The starting design was a 117-residue nanobody directed at a bacterial protein with a HicB-like antitoxin domain. Every structure and outcome here was inferred by computation, and no binding was measured.

Target sequence: MRYAIVIEPVNEPGFPPGYFYAHIPVLDLTTPGEGIEGAKAAAQDLTRLWVEEKRARGEQVPREADRSARSARS

Starting nanobody: QVQLQESGGGLVEAGGSLRLSCLGSGLPFRLYTFGWFRQAPGKEREFVASISAGGTVTNYADSVKGRFTISRDNAKNTVYLQMSSLKPEDTAVYYCAGGFRRPFDVWGQGTQVTVSS

A model of the two together, with the target as the first chain:
Amino acid sequence: MRYAIVIEPVNEPGFPPGYFYAHIPVLDLTTPGEGIEGAKAAAQDLTRLWVEEKRARGEQVPREADRSARSARS
Amino acid sequence: QVQLQESGGGLVEAGGSLRLSCLGSGLPFRLYTFGWFRQAPGKEREFVASISAGGTVTNYADSVKGRFTISRDNAKNTVYLQMSSLKPEDTAVYYCAGGFRRPFDVWGQGTQVTVSS
Repeated sequence: MRYAIVIEPVNEPGFPPGYFYAHIPVLDLTTPGEGIEGAKAAAQDLTRLWVEEKRARGEQVPREADRSARSARS
Repeated sequence: QVQLQESGGGLVEAGGSLRLSCLGSGLPFRLYTFGWFRQAPGKEREFVASISAGGTVTNYADSVKGRFTISRDNAKNTVYLQMSSLKPEDTAVYYCAGGFRRPFDVWGQGTQVTVSS
């Protein structure tokens, strides 16, 4: 299952240059990584665990289209 | 109720080693990204290291690469910072931080590390 990832540079004091946040809007998850690829890898790692946790509980996993549909209804 | 508690700080001679621990409670620990930050007197808080939820992605500030290792033990709800080849410049209060909606949303109170020359 694939989710859109938003990549943004980390601009917080104390972080060296070259770090990025990867945000997964459908899941409301964010994780950092060195470089764009490091942030993407961390996001894939986090997404895998999050989905595994949901499946283990018998819970549904949000789909990318479901988030768009919810936003449009307001 | 999410809480992070650091331990393992102290006084150590230059060239020595120290292992910091960060115990997490009241949180889905295995889903959290964790990091270590430090703040020396008169300086801004700076990033030291981070570890992804799955433990497969680690990041280090250039100043500590090759000397510090971040790791996690999800069974013990604990994050570690193994510090080696310590220098006086490593003297600081070390903070553990974590989160998963925002990666460094929850912070510990800090543990002092003092490296004597």

Residues are numbered sequentially along each chain, not by an antibody scheme, and edits always refer to the binder. The binder's CDR1 lay against a target helix bearing Leu49, Trp50 and Glu53, with CDR2 further along near Asp45. CDR3 ran beside the target strand from Asp28 to Pro32, while the framework residues Phe37 and Phe47 met the target loop around Phe15. This design was the first baseline, the running best against which each round was compared.

## Round 1

The first variant combined T33W, N59Y, F100T and P103Y. Binder Thr33 had hydrogen-bonded to target Thr31, and Asn59 to the target's Glu34 backbone. In CDR3, Phe100 had rested on target Leu29, and Pro103 on target Tyr21, Thr30 and Pro32.

The result was a predicted loss, with no reliable placement of the binder. Three new aromatic rings may have crowded the interface.

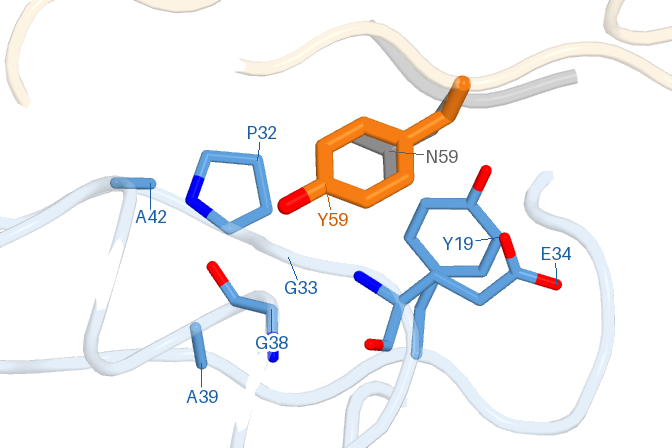
N59Y near target Tyr19, Pro32 and Glu34, with the old side chain gray, the new one orange and target residues blue. Throughout, dashed lines are the polar contacts of just the one model drawn; the discussion ignores those that don't recur across predictions.

## Round 2

T33M and A53I enlarged two small side chains, which had touched target Thr31 and Pro32, and target Leu46, respectively.

The pair was predicted to be deleterious, and the pose became uncertain. Methionine could not supply threonine's hydroxyl, and isoleucine may have been too bulky against the helix.

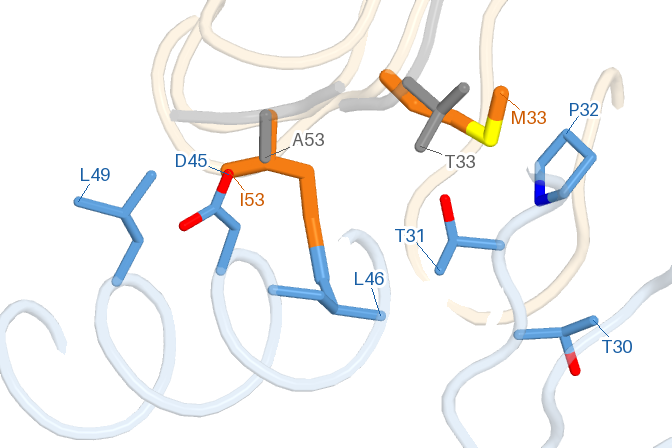
A53I and T33M beside target Thr31, Pro32 and Leu46.

## Round 3

R30K exchanged the positive residue paired with target Glu53. F100N replaced the ring on target Leu29, at a position whose backbone bonded to that of target Thr30.

A predicted gain made this the new baseline. Lys30 kept the salt bridge and Asn100 kept both contacts, suggesting that the ring was dispensable. CDR2 lost some packing, so the contacts do not explain the improvement.

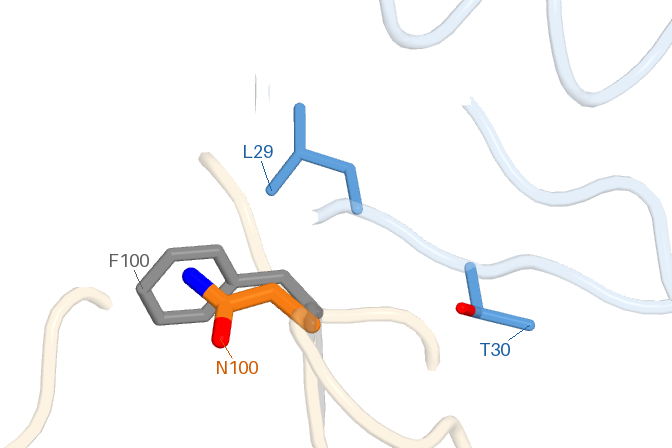
F100N next to target Leu29 and Thr30.

## Round 4

N100S and R101S shortened adjacent CDR3 residues. Asn100 had touched target Leu29, and Arg101 had formed a salt bridge with target Asp28.

This brought a predicted loss. Both serines kept backbone bonds to target Thr30, and Ser101 hydrogen-bonded to Asp28. In this pose, those bonds perhaps could not make up for the missing charge pair and packing.

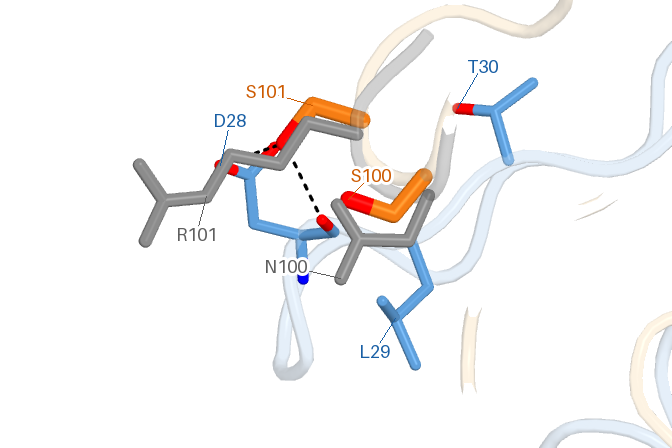
R101S and N100S along target Asp28, Leu29 and Thr30.

## Round 5

L31F and T33E both altered CDR1. Leu31 had lain on target Leu49, Trp50 and Glu53, while Thr33 had contacted target Thr31 and Pro32.

The predicted loss was large, and no dependable pose remained. The two larger side chains may not have fitted these surroundings together, but neither could be blamed individually.

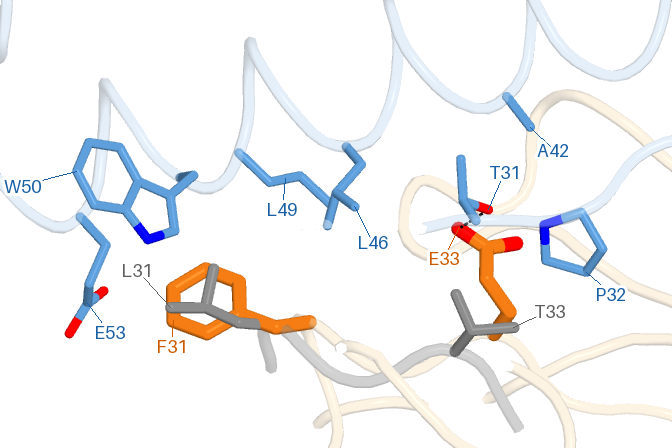
L31F and T33E with target Thr31, Pro32, Leu49 and Trp50.

## Round 6

A53F, T56Q, N59W and P103Q came together. Ala53 had grazed the target helix, Thr56 had hydrogen-bonded to target Asp45, Asn59 had touched target Tyr19 and Glu34, and Pro103 had sat on target Tyr21, Thr30 and Pro32.

The set was predicted to be strongly deleterious. It gave no trustworthy complex, possibly because of the added bulk in CDR2.

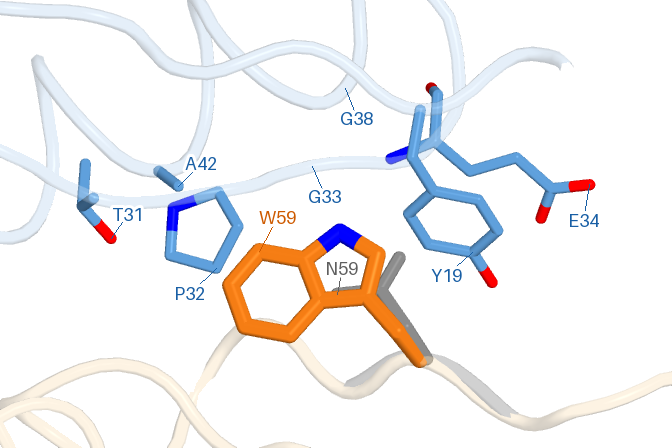
N59W laid onto the earlier design's pose, near target Tyr19, Gly33 and Glu34.

## Round 7

G55I added a side chain where the binder skimmed target Asp45, and R101S removed the arginine paired with target Asp28.

A predicted loss followed. Ile55 found no real packing, Ser101 again traded the salt bridge for hydrogen bonds, and binder Phe47 left target Tyr19. The extra hydrophobic surface apparently offered nothing in return.

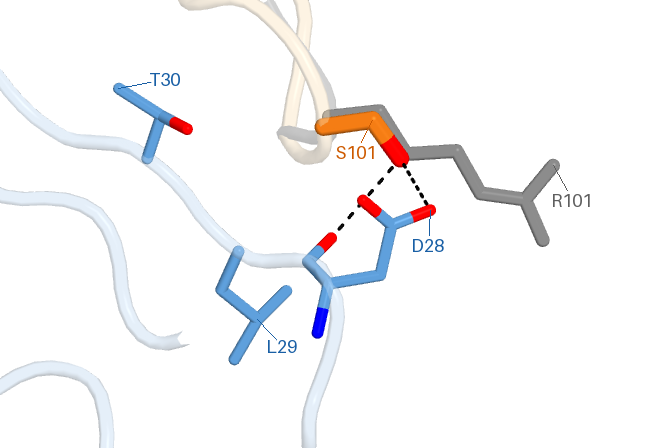
R101S facing target Asp28 and Thr30.

## Round 8

L31F enlarged the residue on target Leu49, Trp50 and Glu53, while F104V shrank the one on target Phe15 and Pro32.

Together they were predicted to be deleterious. Phe31 additionally reached target Leu46, but Val104 lost Pro32, and the binder's framework gave up bonds to target Tyr19 and Glu34. These costs may have outweighed better packing on the helix.

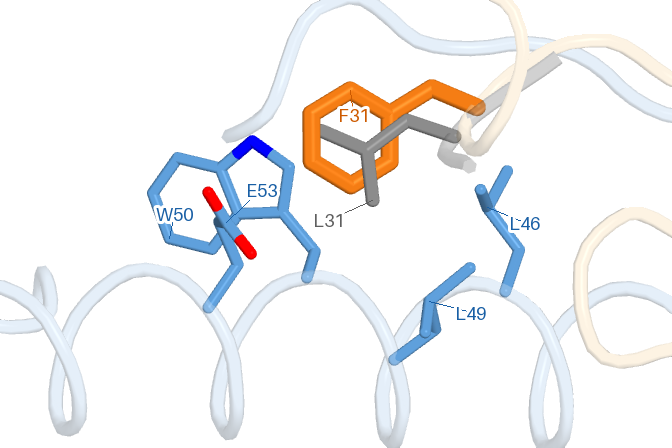
L31F against target Leu46, Leu49, Trp50 and Glu53.

## Round 9

This round tried G55S, N100D, P103L and F104Y. Gly55 had been close to target Asp45, Asn100 had contacted target Leu29 and Thr30, and Pro103 and Phe104 had covered the target's Tyr21, Pro32 and Phe15.

The outcome was a large predicted loss, without a credible pose. An acid near target Asp28 and the removal of proline's rigidity were both possible causes.

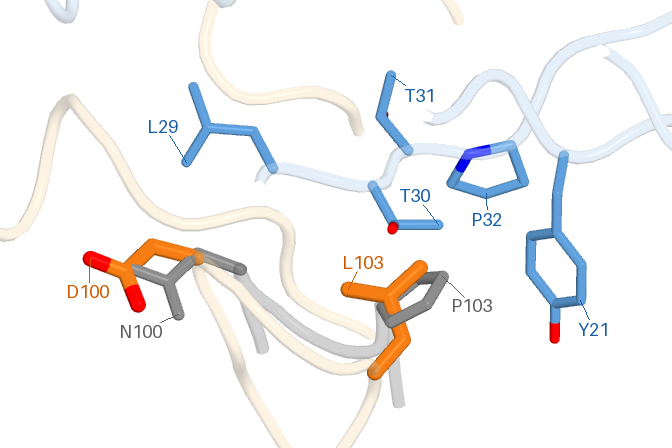
P103L and N100D near target Tyr21, Leu29, Thr30 and Pro32.

## Round 10

N59I replaced a residue that touched target Tyr19 and bonded to the Glu34 backbone. F104L removed the ring on target Phe15 and Pro32.

This was a predicted loss, and the binder shifted. Ile59 spread over target Phe15, Pro16, Tyr19 and Pro32, but Leu104 held no lasting contact. Hydrogen bonds to target Glu34, Thr31 and Gly14 disappeared, and the new packing probably failed to compensate.

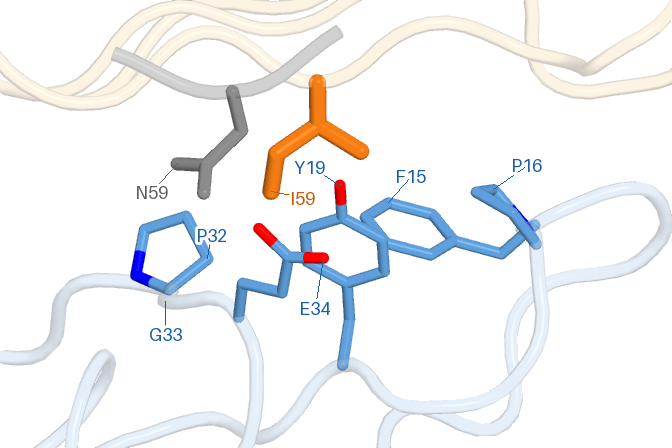
N59I among target Phe15, Pro16, Tyr19 and Pro32.

## Round 11

K30F removed the charge paired with target Glu53, and F104L again replaced the ring on target Phe15 and Pro32.

The variant was predicted to be highly deleterious and could not be placed with confidence. Phenylalanine cannot form a salt bridge, so two anchors were probably weakened at once.

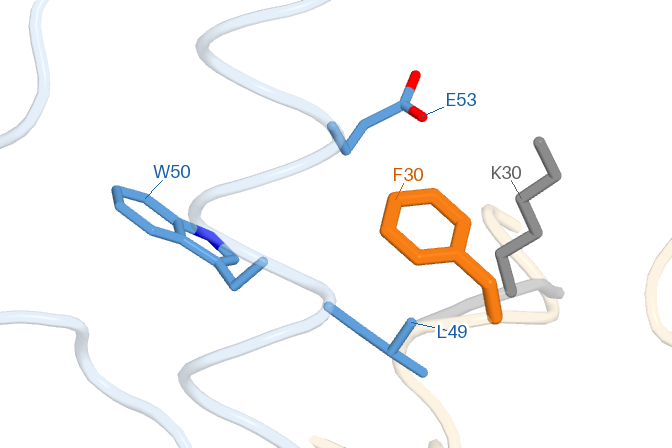
K30F beside target Leu49, Trp50 and Glu53.

## Round 12

T33E and S52A joined N100S and R101S. Thr33 had hydrogen-bonded to target Thr31, and Ser52 to target Asp45. Asn100 and Arg101 had held target Leu29 and Asp28.

The combination was predicted to be beneficial and became the baseline. The binder moved: Glu33 hydrogen-bonded to target Tyr21, Ala52 packed on target Pro32, and framework Phe37 turned from target Phe15 to Glu12. The serines bonded to target Asp28 and Thr30 as in round 4.

Since the serine pair alone had been a predicted loss, the gain evidently required T33E, S52A or both. Releasing Asp45 may have allowed a pose in which glutamate could accept the tyrosine's hydrogen bond.

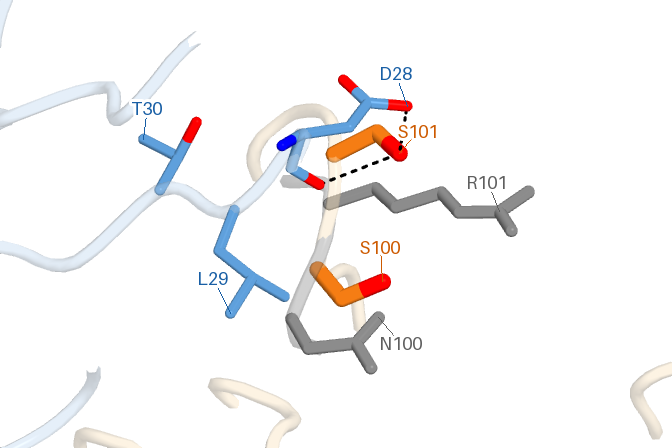
R101S and N100S with target Asp28, Leu29 and Thr30.

## Round 13

L31P changed the residue now resting on target Leu29, Leu49 and Trp50. S100R lengthened one that had held only target Thr30, through its backbone.

A large predicted loss resulted. Arg100 gained a salt bridge to target Asp28 and touched Leu29, but Pro31 retained only Trp50. A new charge pair seemingly could not offset reduced hydrophobic packing, and proline may also have distorted CDR1.

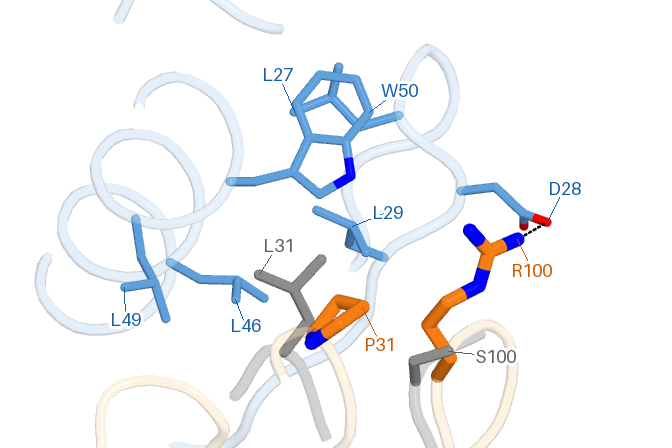
L31P and S100R near target Asp28, Leu29, Leu49 and Trp50.

## Round 14

L31F returned, this time with V57T. Leu31 had packed on target Leu29, Leu49 and Trp50, whereas Val57 had only brushed target Tyr19 and Pro32.

The pair gave a predicted gain and was carried forward. Phe31 covered target Leu49, Trp50 and Glu53, and Thr57 stayed at the margin. A broad ring plausibly suited that helical face, although the edits were not separated and rounds 5 and 8 showed that Phe31 was no guarantee.

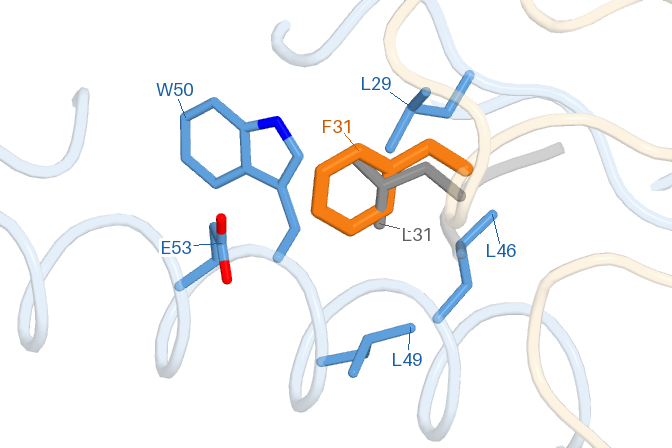
L31F on target Leu49, Trp50 and Glu53.

## Round 15

S100T and F104I introduced branched side chains into CDR3. Ser100 had made the backbone bond to target Thr30, and Phe104 by now only grazed target Glu12 and Tyr21.

The predicted loss was large, leaving no convincing pose. Such sparse side-chain contacts do not explain it; the edits may have changed the loop's shape.

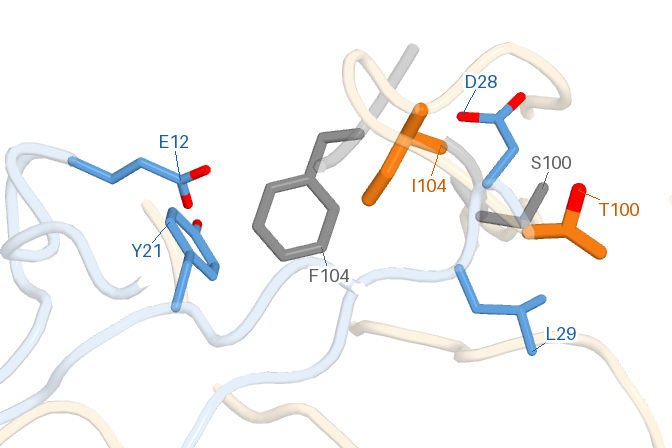
S100T and F104I near target Glu12, Tyr21 and Leu29.

## Round 16

G54R altered a residue with no stable target contact, and S101E replaced the serine hydrogen-bonded to target Asp28.

These were predicted to be strongly deleterious. Arg54 paired with target Asp45 but also approached target Arg48, while Glu101 put a negative charge against Asp28. Repulsion at either site could have outweighed the new salt bridge.

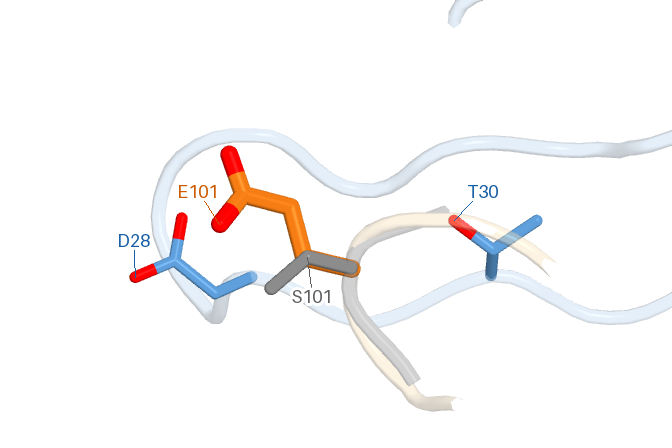
S101E next to target Asp28 and Thr30.

## Round 17

K30R, E33T and A52S restored three starting residues, alongside T56G. Lys30 had paired with target Glu53, Glu33 had bonded to target Tyr21, and Ala52 had touched target Pro32. Thr56 had lacked a steady partner.

This produced a large predicted loss. Arg30 kept the salt bridge but came near target Arg57, Thr33 bonded to the target's Thr30 backbone instead of Tyr21, and Ser52 left Pro32. Undoing the contacts from round 12 probably contributed.

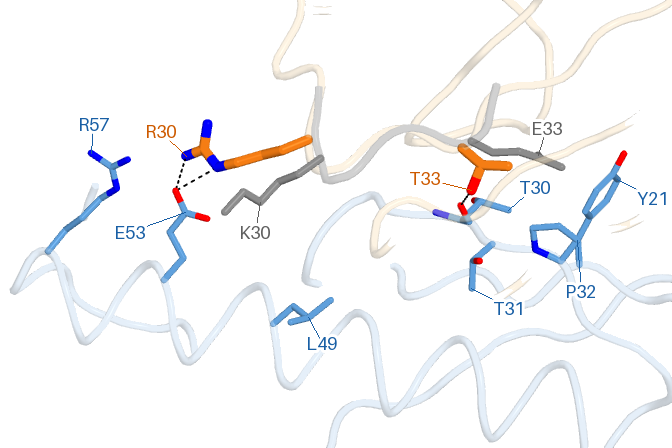
E33T and K30R with target Tyr21, Thr30, Glu53 and Arg57.

## Round 18

S50F and N59Y placed two rings in CDR2. Ser50 had skimmed target Phe15, and Asn59 had packed on target Phe15, Pro16 and Tyr19, hydrogen-bonding to the last.

The outcome was a large predicted loss. Both rings packed on target Phe15 and Pro32, but the Tyr19 bond vanished and binder Glu33 lost Tyr21 and Pro32. The added bulk seems to have displaced more useful interactions.

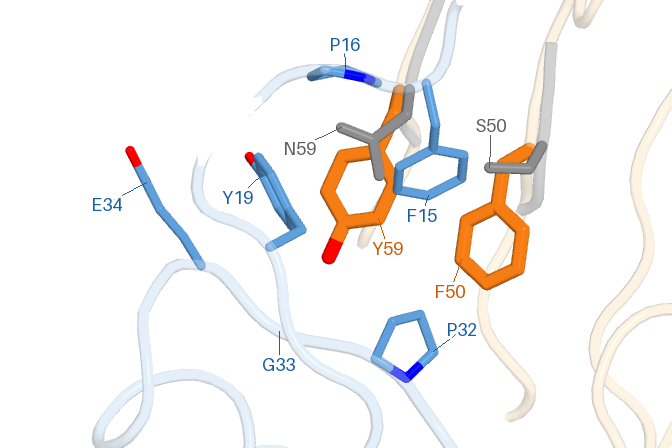
N59Y and S50F around target Phe15, Pro16, Tyr19 and Pro32.

## Round 19

K30M, F31N, S100T and P103M spanned two loops. Lys30 and Phe31 had held the target helix at Leu49, Trp50 and Glu53, while Ser100 and Pro103 had contacted target Thr30 and Tyr21.

The set was predicted to be highly deleterious, and no reliable complex emerged. Removing both the charge and the ring from CDR1 was a plausible cause, though the CDR3 edits may have shared in it.

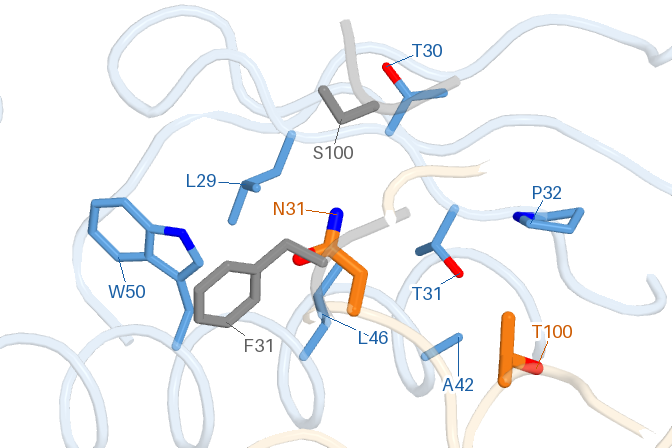
F31N and S100T near target Leu29, Thr30, Leu46 and Trp50.

## What the predictions favored

The best design came from round 14. It differed from the start by R30K, L31F, T33E, S52A, V57T, F100S and R101S, and represented a large predicted gain with a confidently modelled interface.

Final nanobody: QVQLQESGGGLVEAGGSLRLSCLGSGLPFKFYEFGWFRQAPGKEREFVASIAAGGTTTNYADSVKGRFTISRDNAKNTVYLQMSSLKPEDTAVYYCAGGSSRPFDVWGQGTQVTVSS

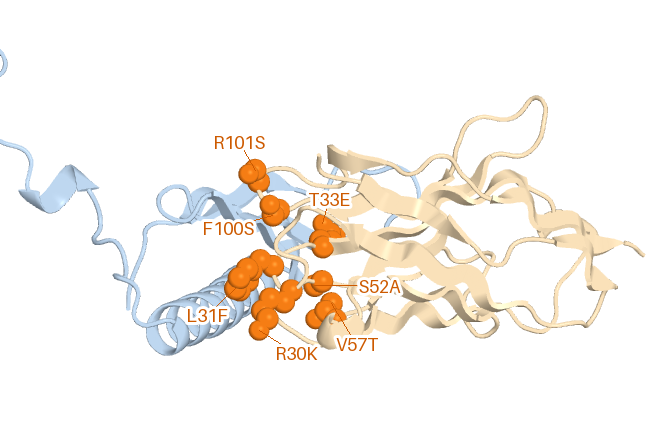
The final complex, with the target pale blue, the binder pale orange and side chains that differ from the start as orange spheres.

On the target helix, the predictions favored lysine at binder position 30 to pair with Glu53, and a large hydrophobic residue at 31 to cover Leu49 and Trp50. At the center, they favored binder Glu33 bonding to target Tyr21, with Ala52 against target Pro32. Along the target strand, binder positions 100 and 101 supplied backbone bonds to Thr30, with serines sufficient in the final pose and Ser101 also engaging Asp28. Binder Pro103 packed on target Tyr21 and Thr30, while Phe37, Phe47 and Asn59 held the target's Glu12 to Pro16 loop and Tyr19.

The predictions disfavored acids near target Asp28, bulky additions to CDR2, threonine at binder position 100, and replacement of binder Pro103 or Phe104. Those changes always came with others, so each warning remained tentative. Throughout, an edit's value appeared to depend on its neighbors and on the pose they supported together.